**A seminar on one nanobody and one methyltransferase surface**

The chemical problem here is a mixed surface. Greasy and aromatic side chains (methionine, isoleucine, phenylalanine, tyrosine) lie beside a glutamine, a lysine, an asparagine and exposed backbone. A binder has to bury the first group without leaving the second unsatisfied. The target is 16S rRNA (uracil(1498)-N(3))-methyltransferase from Eubacteriales, or possibly one domain of it, and the binder is a nanobody. Every structure and every binding outcome below was computed; nothing was measured.

Target sequence: MLTDNEFQHIMSIQKNFIDCNIKFYKIGDNISYDLISISNSNKKFKLDVDRRTRSIALNKIKIQNRLDIPLIRVDINSPPHINLDGTKTSRNNIHIYKEGYDLKWAMNLEGFHSIYFKNTNIFNNLFIDFCKYCNIDISKLNNFQGVI

Starting nanobody, numbered sequentially along the chain: QVQLVESGGGSVQAGGSLRLSCAASGNNLSRYIFGWFRQAPGKEREGVAALDALGESTYYADSVKGRFTVSLDNAKNTVYLQMNSLKPEDTALYYCAAVLVFQAENPLDEKSYNYWGQGTQVTVSA

Folding the sequences together gives this model.
């Protein structure tokens, strides 16, 4: 379990892809990318992307940054999340780790967080925005510009 | 852990200008939202301006729009509040504040901010 200060520190750390020749998956697939923090004695993270869906037209996406525990997850075109107080999010929501609550609390992406996540129905844009948000360096990925 | 030190306060006549500085120290400051707040005697502290470098956004209270500008010098890790066309109503103790983007919800709400400077006085005489 992380304290709020530990979470803030972990999210401020730049994370790099271990393998910069990443495979870009298609709708219907899921994959995890291995990340490493150079500044924190090779601390290892994961970037999970899940595009499994019953319908391609839905364009369902889940993207997550984690250690052993989840840190931040964004859900696009997914079932609304029901929070502990009974409130219900939209189908586009964000979960951010909080001490004592893990990822149990979600917020609408359409609110304040919309400034960080633009054009979320375009996977390449979501991937770029999420990596930027989580301090994951994509500048060294080979031929990333060509992924749609 | 962010440390914030304000400077640049002082006395000026109405219609004048001042530039407040907020020297920020800490790691990865580009992931913080920086806010300027003010508190006049006998009043509640209110949000004045905020800058979110990651979100490429700035925010202003209606009372200061067009007169105040918030900016960031990345090389100096310093946030500025340029205050033009100052009015006696702008007299207050001005605070710099910071919050990590992951915890931010409302950039002009003081309850969103975790780190605070000690403040610098601005006095605008008629």
């Amino acid at each position: 379990m992380l304290t709020d200060n530990e979470f803030q520190h972990i999210m401020s750390i730049q994370k790099n892809f271990i393998d910069c020749n990443i495979k870009f998956y298609k709708i219907g697939d899921n994959i995890s990318y291995d990340l490493i923090s150079i500044s924190n004695s090779n601390k290892k993270f994961k970037l999970d992307v899940d595009r499994r869906t019953r319908s391609i037209a839905l364009n369902k996406i889940k993207i997550q940054n984690r250690l052993d525990i989840p840190l931040i997850r964004v859900d696009i075109n997914s079932p609304p999340h029901i929070n502990l107080d009974g409130t219900k999010t939209s189908r586009n929501n964000i979960h951010i780790y909080k001490e004592g609550y893990d990822l149990k609390w979600a917020m609408n992406l359409e609110g304040f967080h919309s400034i960080y996540f633009k054009n979320t129905n375009i996977f390449n844009n979501l991937f770029i925005d999420f990596c930027k948000y989580c301090n994951i360096d994509i500048s060294k990925l080979n031929n990333f510009q060509g992924v749609i | 852990q962010v440390q914030l030190v304000e400077s640049g306060g002082g006395s000026v006549q109405a219609g004048g200008s001042l530039r407040l500085s907020c020297a920020a120290s800490g790691n990865n400051l580009s992931r913080y939202i920086f806010g300027w707040f003010r508190q006049a005697p006998g009043k509640e502290r209110e949000g004045v301006a905020a800058l979110d470098a990651l979100g490429e956004s700035t925010y202003y209270a209606d009372s200061v729009k067009g007169r105040f500008t918030v900016s960031l010098d990345n090389a100096k890790n310093t946030v500025y509040l340029q205050m033009n066309s100052l009015k006696p109503e702008d007299t207050a103790l001005y605070y710099c504040a910071a919050v990590l983007v992951f915890q931010a919800e409302n950039p002009l709400d003081e309850k969103s901010y975790n780190y605070w400077g000690q403040g610098t006085q601005v006095t605008v005489s008629a």

In the starting model, binder F102 in CDR3 packed on target M11, I72 and Y133, while L100 and Q103 met Q8. In CDR1, R31 hydrogen-bonded to the backbone of K132 and Y133. In CDR2, D52 bonded to Y116 and E56 formed a salt bridge with K132. Each candidate below was built on the current lead.

1. The first candidate carried S57V, in CDR2. The old serine only grazed target I115. Versus the current lead, the S57V variant was probably the weaker binder, so the starting design stayed in place. The new valine did pack on I115, a sensible greasy pairing, so the contacts don't explain the loss.

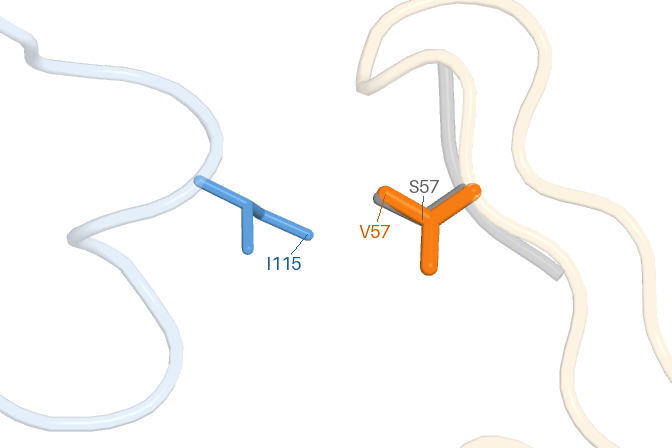
Close-up of S57V with target residue I115; the old side chain is gray, the new one orange and the target blue. Each close-up shows one of several predicted models, with close polar atoms joined by dashes; a bond that most other predictions lack is treated as absent in the text.

2. Next came D52E/L100R/F102L. D52 bonded to and packed on Y116, L100 packed on Q8, and F102 covered M11, I72 and Y133. The call for D52E/L100R/F102L: predicted binding was sharply down, and the lead was kept. The model gave no trustworthy pose, so there were no new contacts to read. Arginine's charge in place of a greasy leucine may have hurt, but the three edits can't be separated.

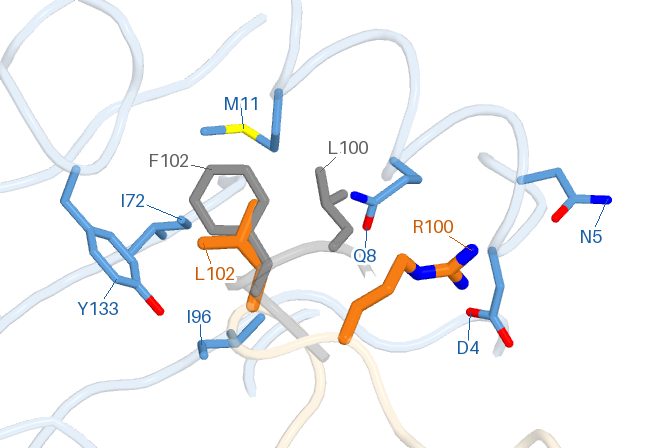
Close-up of L100R and F102L, with target residues including Q8, M11, I72 and Y133.

3. The third candidate, F102P/Q103T, changed neighbors in CDR3. F102 still filled the M11, I72 and Y133 patch, and Q103 hydrogen-bonded to Q8. In our computational screen, F102P/Q103T was predicted to strengthen binding, and it became the current lead. The whole pose shifted. P102 now packed on F112, while T103 packed on I96 and its backbone bonded to W105. L100 gained a backbone hydrogen bond to Q8, and N28 lost its bond to the backbone of S12. Proline's stiffness may have helped the loop settle, though the pair can't be split here.

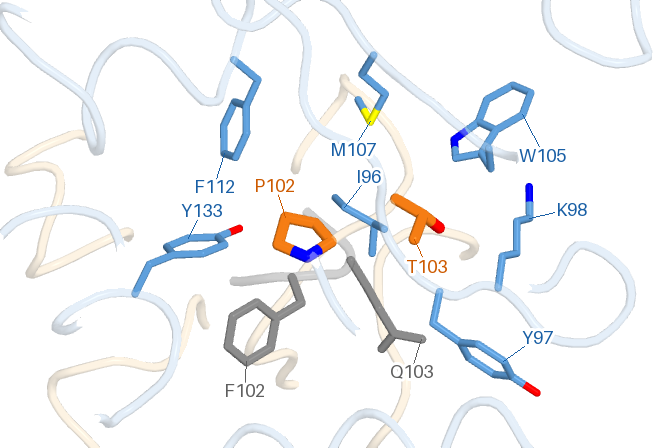
Close-up of F102P and Q103T, with target residues including I96, W105, M107 and F112.

4. E56D/S57V/E110P followed, two edits in CDR2 and one in CDR3. In the shifted pose, E56 and E110 had no lasting target contact, and S57 only skimmed I115. Consequence of E56D/S57V/E110P: strengthened binding, by prediction, and all three edits were carried forward. None of the new side chains made a firm contact, and E105 lost its hydrogen bond to the backbone of F112. The interface doesn't account for the gain, and no single edit can claim it.

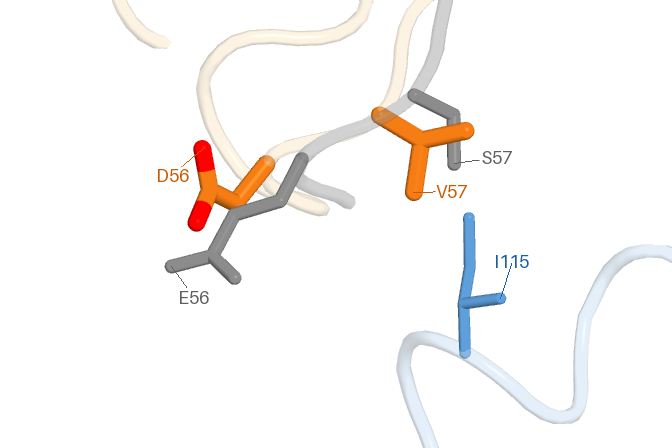
Close-up of E56D and S57V, with target residue I115.

5. V99G/V101T/E105D put three edits into CDR3. V99 lightly touched Q8. V101 sat among F7, M11, I72, I96 and Y133, with its backbone bonded to Q8. E105 packed on M107 and F112. Grafting V99G/V101T/E105D onto the current lead was predicted to loosen its grip on the target badly, and the lead stood. No reliable pose emerged. Threonine is more polar than valine, a plausible handicap in so greasy a pocket, but the other two edits may share the blame.

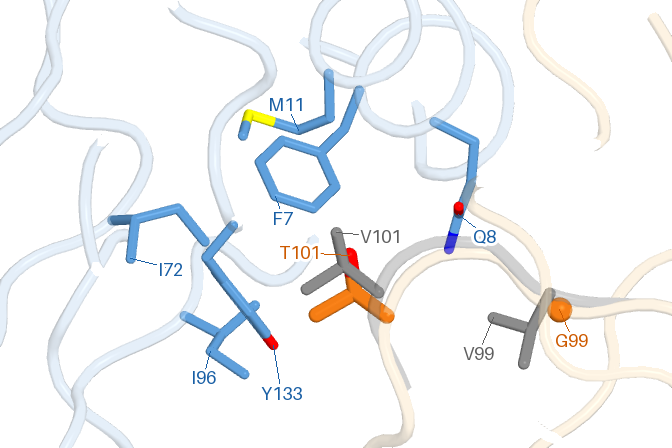
Close-up of V99G and V101T, with target residues including F7, Q8, M11, I72 and Y133.

6. R31H/A104K/E105Y came next. R31 hydrogen-bonded to the backbone of K132 and Y133 and packed on N135. A104 scarcely met M107, and E105 packed on M107 and F112. The modelled effect of R31H/A104K/E105Y on target engagement: much reduced relative to the current lead, which was retained. The pose was again unreliable. Histidine is shorter than arginine and may not have replaced its bonds, but that is only one of three possible causes.

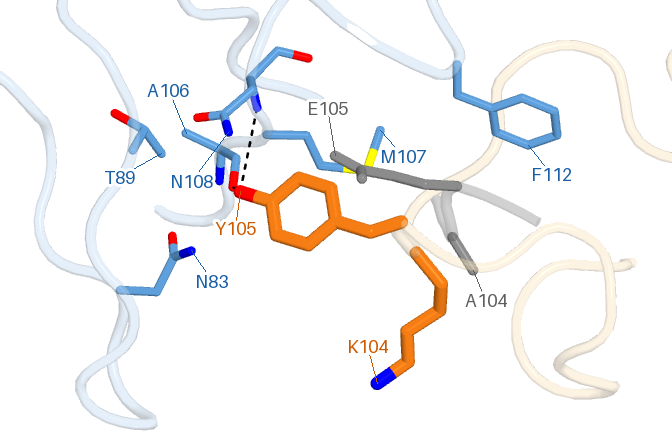
Close-up of A104K and E105Y, with target residues including M107, N108 and F112.

7. E105S/Y115L was tried at two CDR3 positions. E105 packed on M107 and F112, and Y115 packed on Q8. Versus the current lead, the E105S/Y115L variant was probably the weaker binder, and it was set aside. S105 kept only a faint touch on M107 and F112, and L115 had no lasting contact. D52 also lost Y116. Both replacements are smaller, which probably cost contact area.

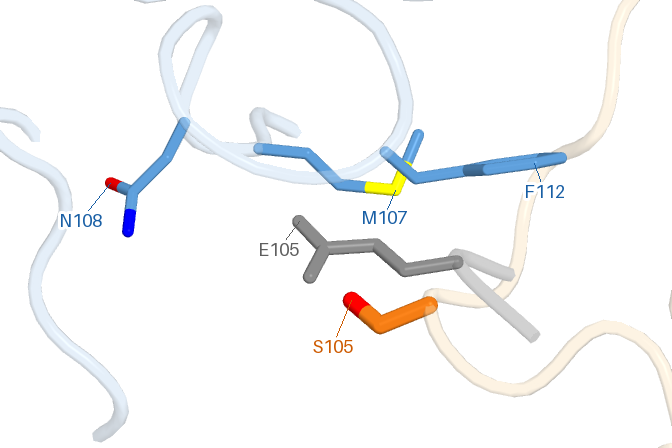
Close-up of E105S, with target residues M107, N108 and F112.

8. I33T was a lone edit in CDR1, where I33 packed on F112. The call for I33T: predicted binding was down, and isoleucine stayed. T33 merely brushed Y116, and the backbone bond from T103 to W105 disappeared. Threonine is more polar and less greasy than isoleucine, which probably suited this spot poorly.

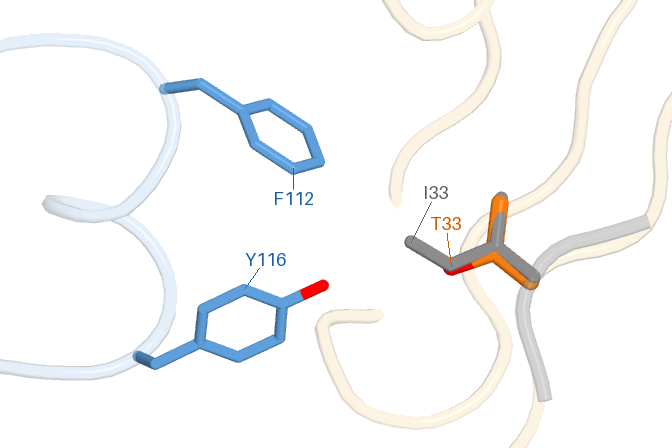
Close-up of I33T, with target residues F112 and Y116.

9. P102F returned phenylalanine to CDR3 while leaving T103 in place. P102 packed on F112. In our computational screen, P102F was predicted to weaken binding greatly, so proline stayed. F102 packed on M11, I72, Y133 and C134, a generous set of partners. However, L100 lost its backbone bond to Q8, and I33 lost F112. The likely reading is that the bulky ring disturbed the loop around it.

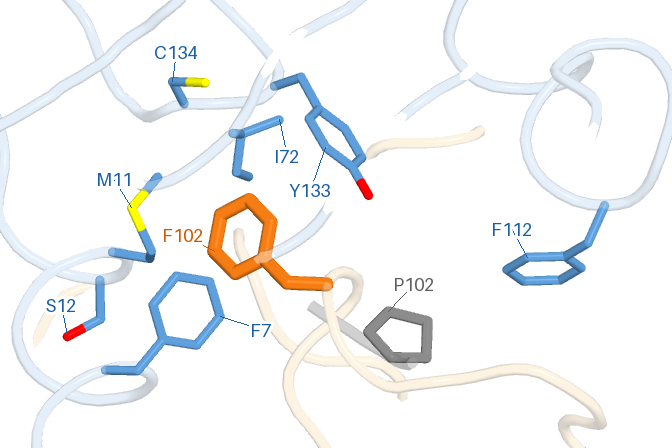
Close-up of P102F, with target residues including M11, I72, F112, Y133 and C134.

10. R31K/L54K placed lysines in CDR1 and CDR2. R31 held the backbone of K132 and Y133 and packed on N135, while L54 packed on Y116 and K132. Consequence of R31K/L54K: strongly weakened binding, by prediction, and the lead was unchanged. K31 kept the K132 backbone bond and added one to N135, but lost Y133. K54 had no firm contact, and D52 lost Y116. A positive charge near K132 was probably unwelcome, though the two edits weren't tested apart.

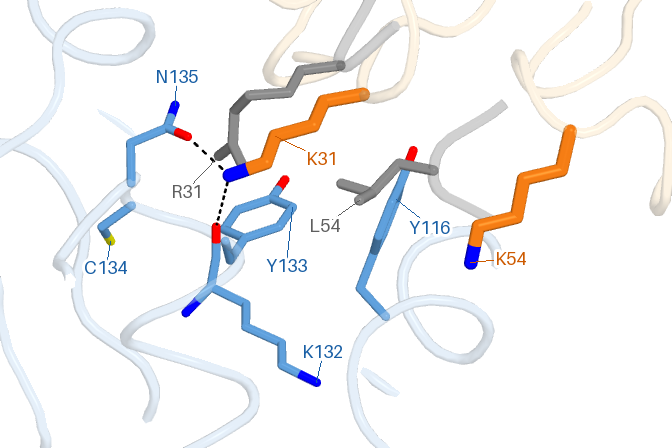
Close-up of R31K and L54K, with target residues Y116, K132, Y133, C134 and N135.

11. G55V was a single edit in CDR2, where G55 just grazed I115 and Y116. Grafting G55V onto the current lead was predicted to improve its grip on the target, and V55 was carried forward. V55 packed on both I115 and Y116. N28 regained its bond to the backbone of S12, and T103 added packing on K98, although I33 no longer packed on F112. Glycine has no side chain to bury, so valine probably gained by covering greasy surface.

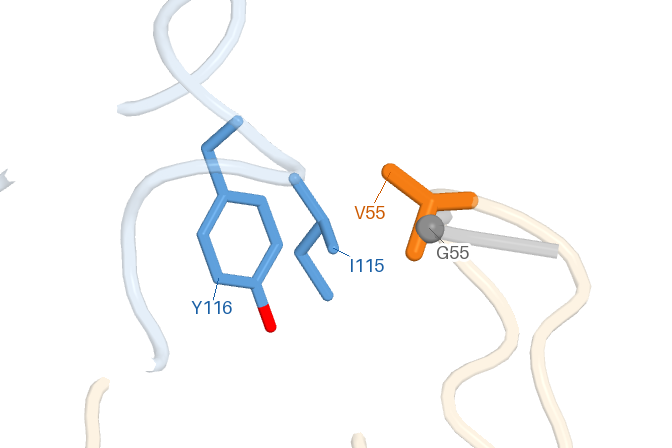
Close-up of G55V, with target residues I115 and Y116.

12. P102A tested a smaller residue where P102 packed on F112. The modelled effect of P102A on target engagement: far below that of the current lead, so proline stayed again. A102 packed on M11 and Y133 instead. L100 and V101 both lost their backbone bonds to Q8, and V101 left F7. Alanine lacks proline's rigid ring, so a looser loop is a reasonable guess.

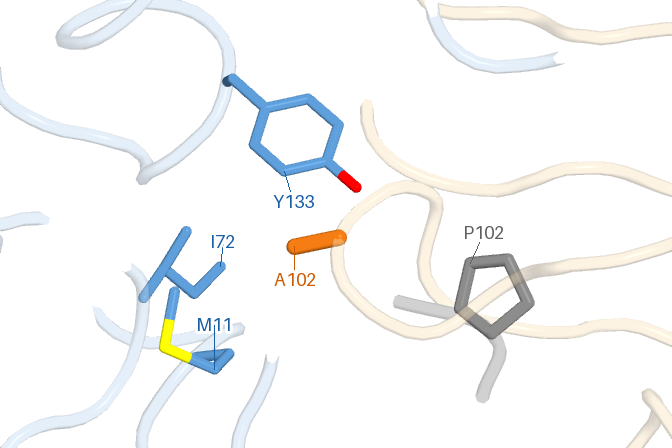
Close-up of P102A, the old binder laid onto the new pose, with target residues M11, I72 and Y133.

13. V101S/T103I altered two CDR3 contacts. V101 packed among F7, M11, I72, I96 and Y133, with its backbone bonded to Q8. T103 packed on I96, K98 and W105, with its backbone bonded to W105. Versus the current lead, the V101S/T103I variant was probably a much weaker binder, and it was dropped. S101 bonded to Y116 through both backbone and side chain, while I103 moved to F7 and Q8. Small, polar serine probably couldn't replace valine's greasy packing.

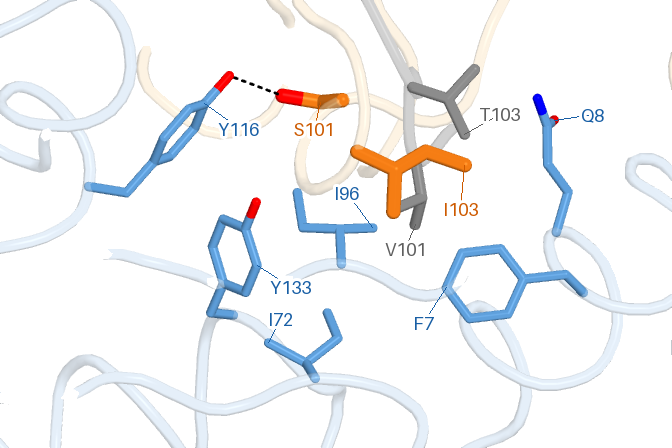
Close-up of V101S and T103I, the old binder laid onto the new pose, with target residues including F7, Q8, I96 and Y116.

14. Y59E/L100R/T103I spanned CDR2 and CDR3. Y59 lightly touched F112 and I115. L100 packed on M11 and S12 with a backbone bond to Q8, and T103 held I96, K98 and W105. The call for Y59E/L100R/T103I: predicted binding was sharply down, and the lead held. No dependable pose was found. Two new charges, one of them replacing a leucine that packed on M11, may be to blame, but the edits remain entangled.

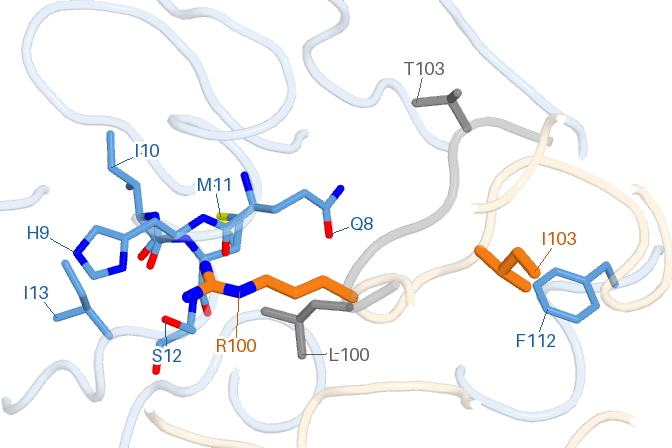
Close-up of L100R and T103I, the variant laid onto the earlier design's pose, with target residues including Q8, M11, S12 and F112.

15. N114D was a lone CDR3 edit where N114 packed on Q8. In our computational screen, N114D was predicted to weaken binding, and asparagine was kept. D114 did hydrogen-bond to Q8, but the backbone bonds from L100 and V101 to that same glutamine were lost, and V101 left F7. The added negative charge probably upset a well-packed arrangement.

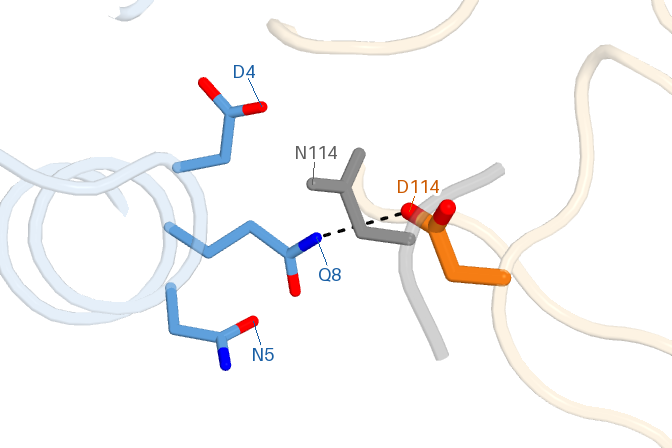
Close-up of N114D, with target residues D4, N5 and Q8.

16. V99Y/Y115T changed two CDR3 residues near Q8. V99 barely met it, while Y115 packed on it. Consequence of V99Y/Y115T: strongly weakened binding, by prediction, and the lead remained. Neither new side chain kept a lasting contact, and the L100 and V101 backbone bonds to Q8 were lost. Threonine lacks tyrosine's broad ring, a likely part of the cost, though V99Y may also have contributed.

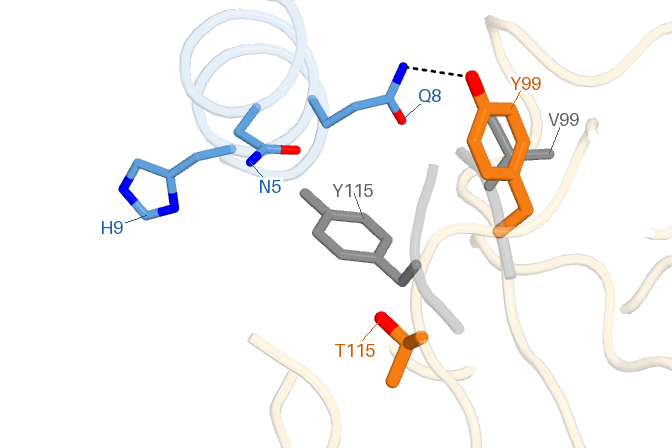
Close-up of V99Y and Y115T, with target residues N5, Q8 and H9.

The overall best was therefore the G55V candidate, which also carried E56D, S57V, F102P, Q103T and E110P. It was predicted to bind far better than the starting design.

Final sequence: QVQLVESGGGSVQAGGSLRLSCAASGNNLSRYIFGWFRQAPGKEREGVAALDALVDVTYYADSVKGRFTVSLDNAKNTVYLQMNSLKPEDTALYYCAAVLVPTAENPLDPKSYNYWGQGTQVTVSA

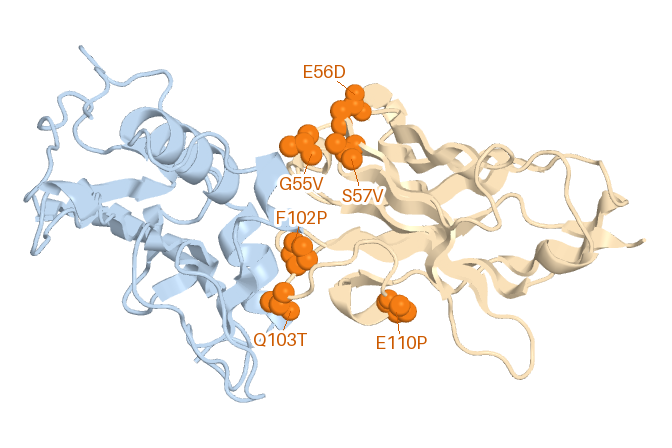
The whole final complex, target pale blue and binder pale orange, with side chains that differ from the start as orange spheres.

What does this target want from a binder? The predictions favor a CDR3 that buries a compact greasy residue at V101, among F7, M11, I72, I96 and Y133, while the backbones of L100 and V101 bond to Q8. Serine and threonine at 101 both fared badly, though always alongside other edits. Proline at 102 has the clearest support: phenylalanine and alanine each failed alone. T103 suited the W105 side, and isoleucine there appeared only in losing combinations.

Around this core, the predictions favor a greasy residue at 100, tyrosine at 115, glutamate at 105, arginine at 31 and leucine at 54, but every test of these came with companion edits. Neutral asparagine at 114 and valine at 55 were each supported by single edits. Isoleucine at 33 beat threonine, yet its packing on F112 was later lost without harm, so that contact alone can't be the reason. S57V lost alone and won in company, a reminder that an edit's value can depend on its background.

What to avoid, on these predictions, is new charge in the packed parts of the interface, and trust in a new contact for its own sake. Several losing candidates gained contacts locally while the backbone bonds to Q8 fell away.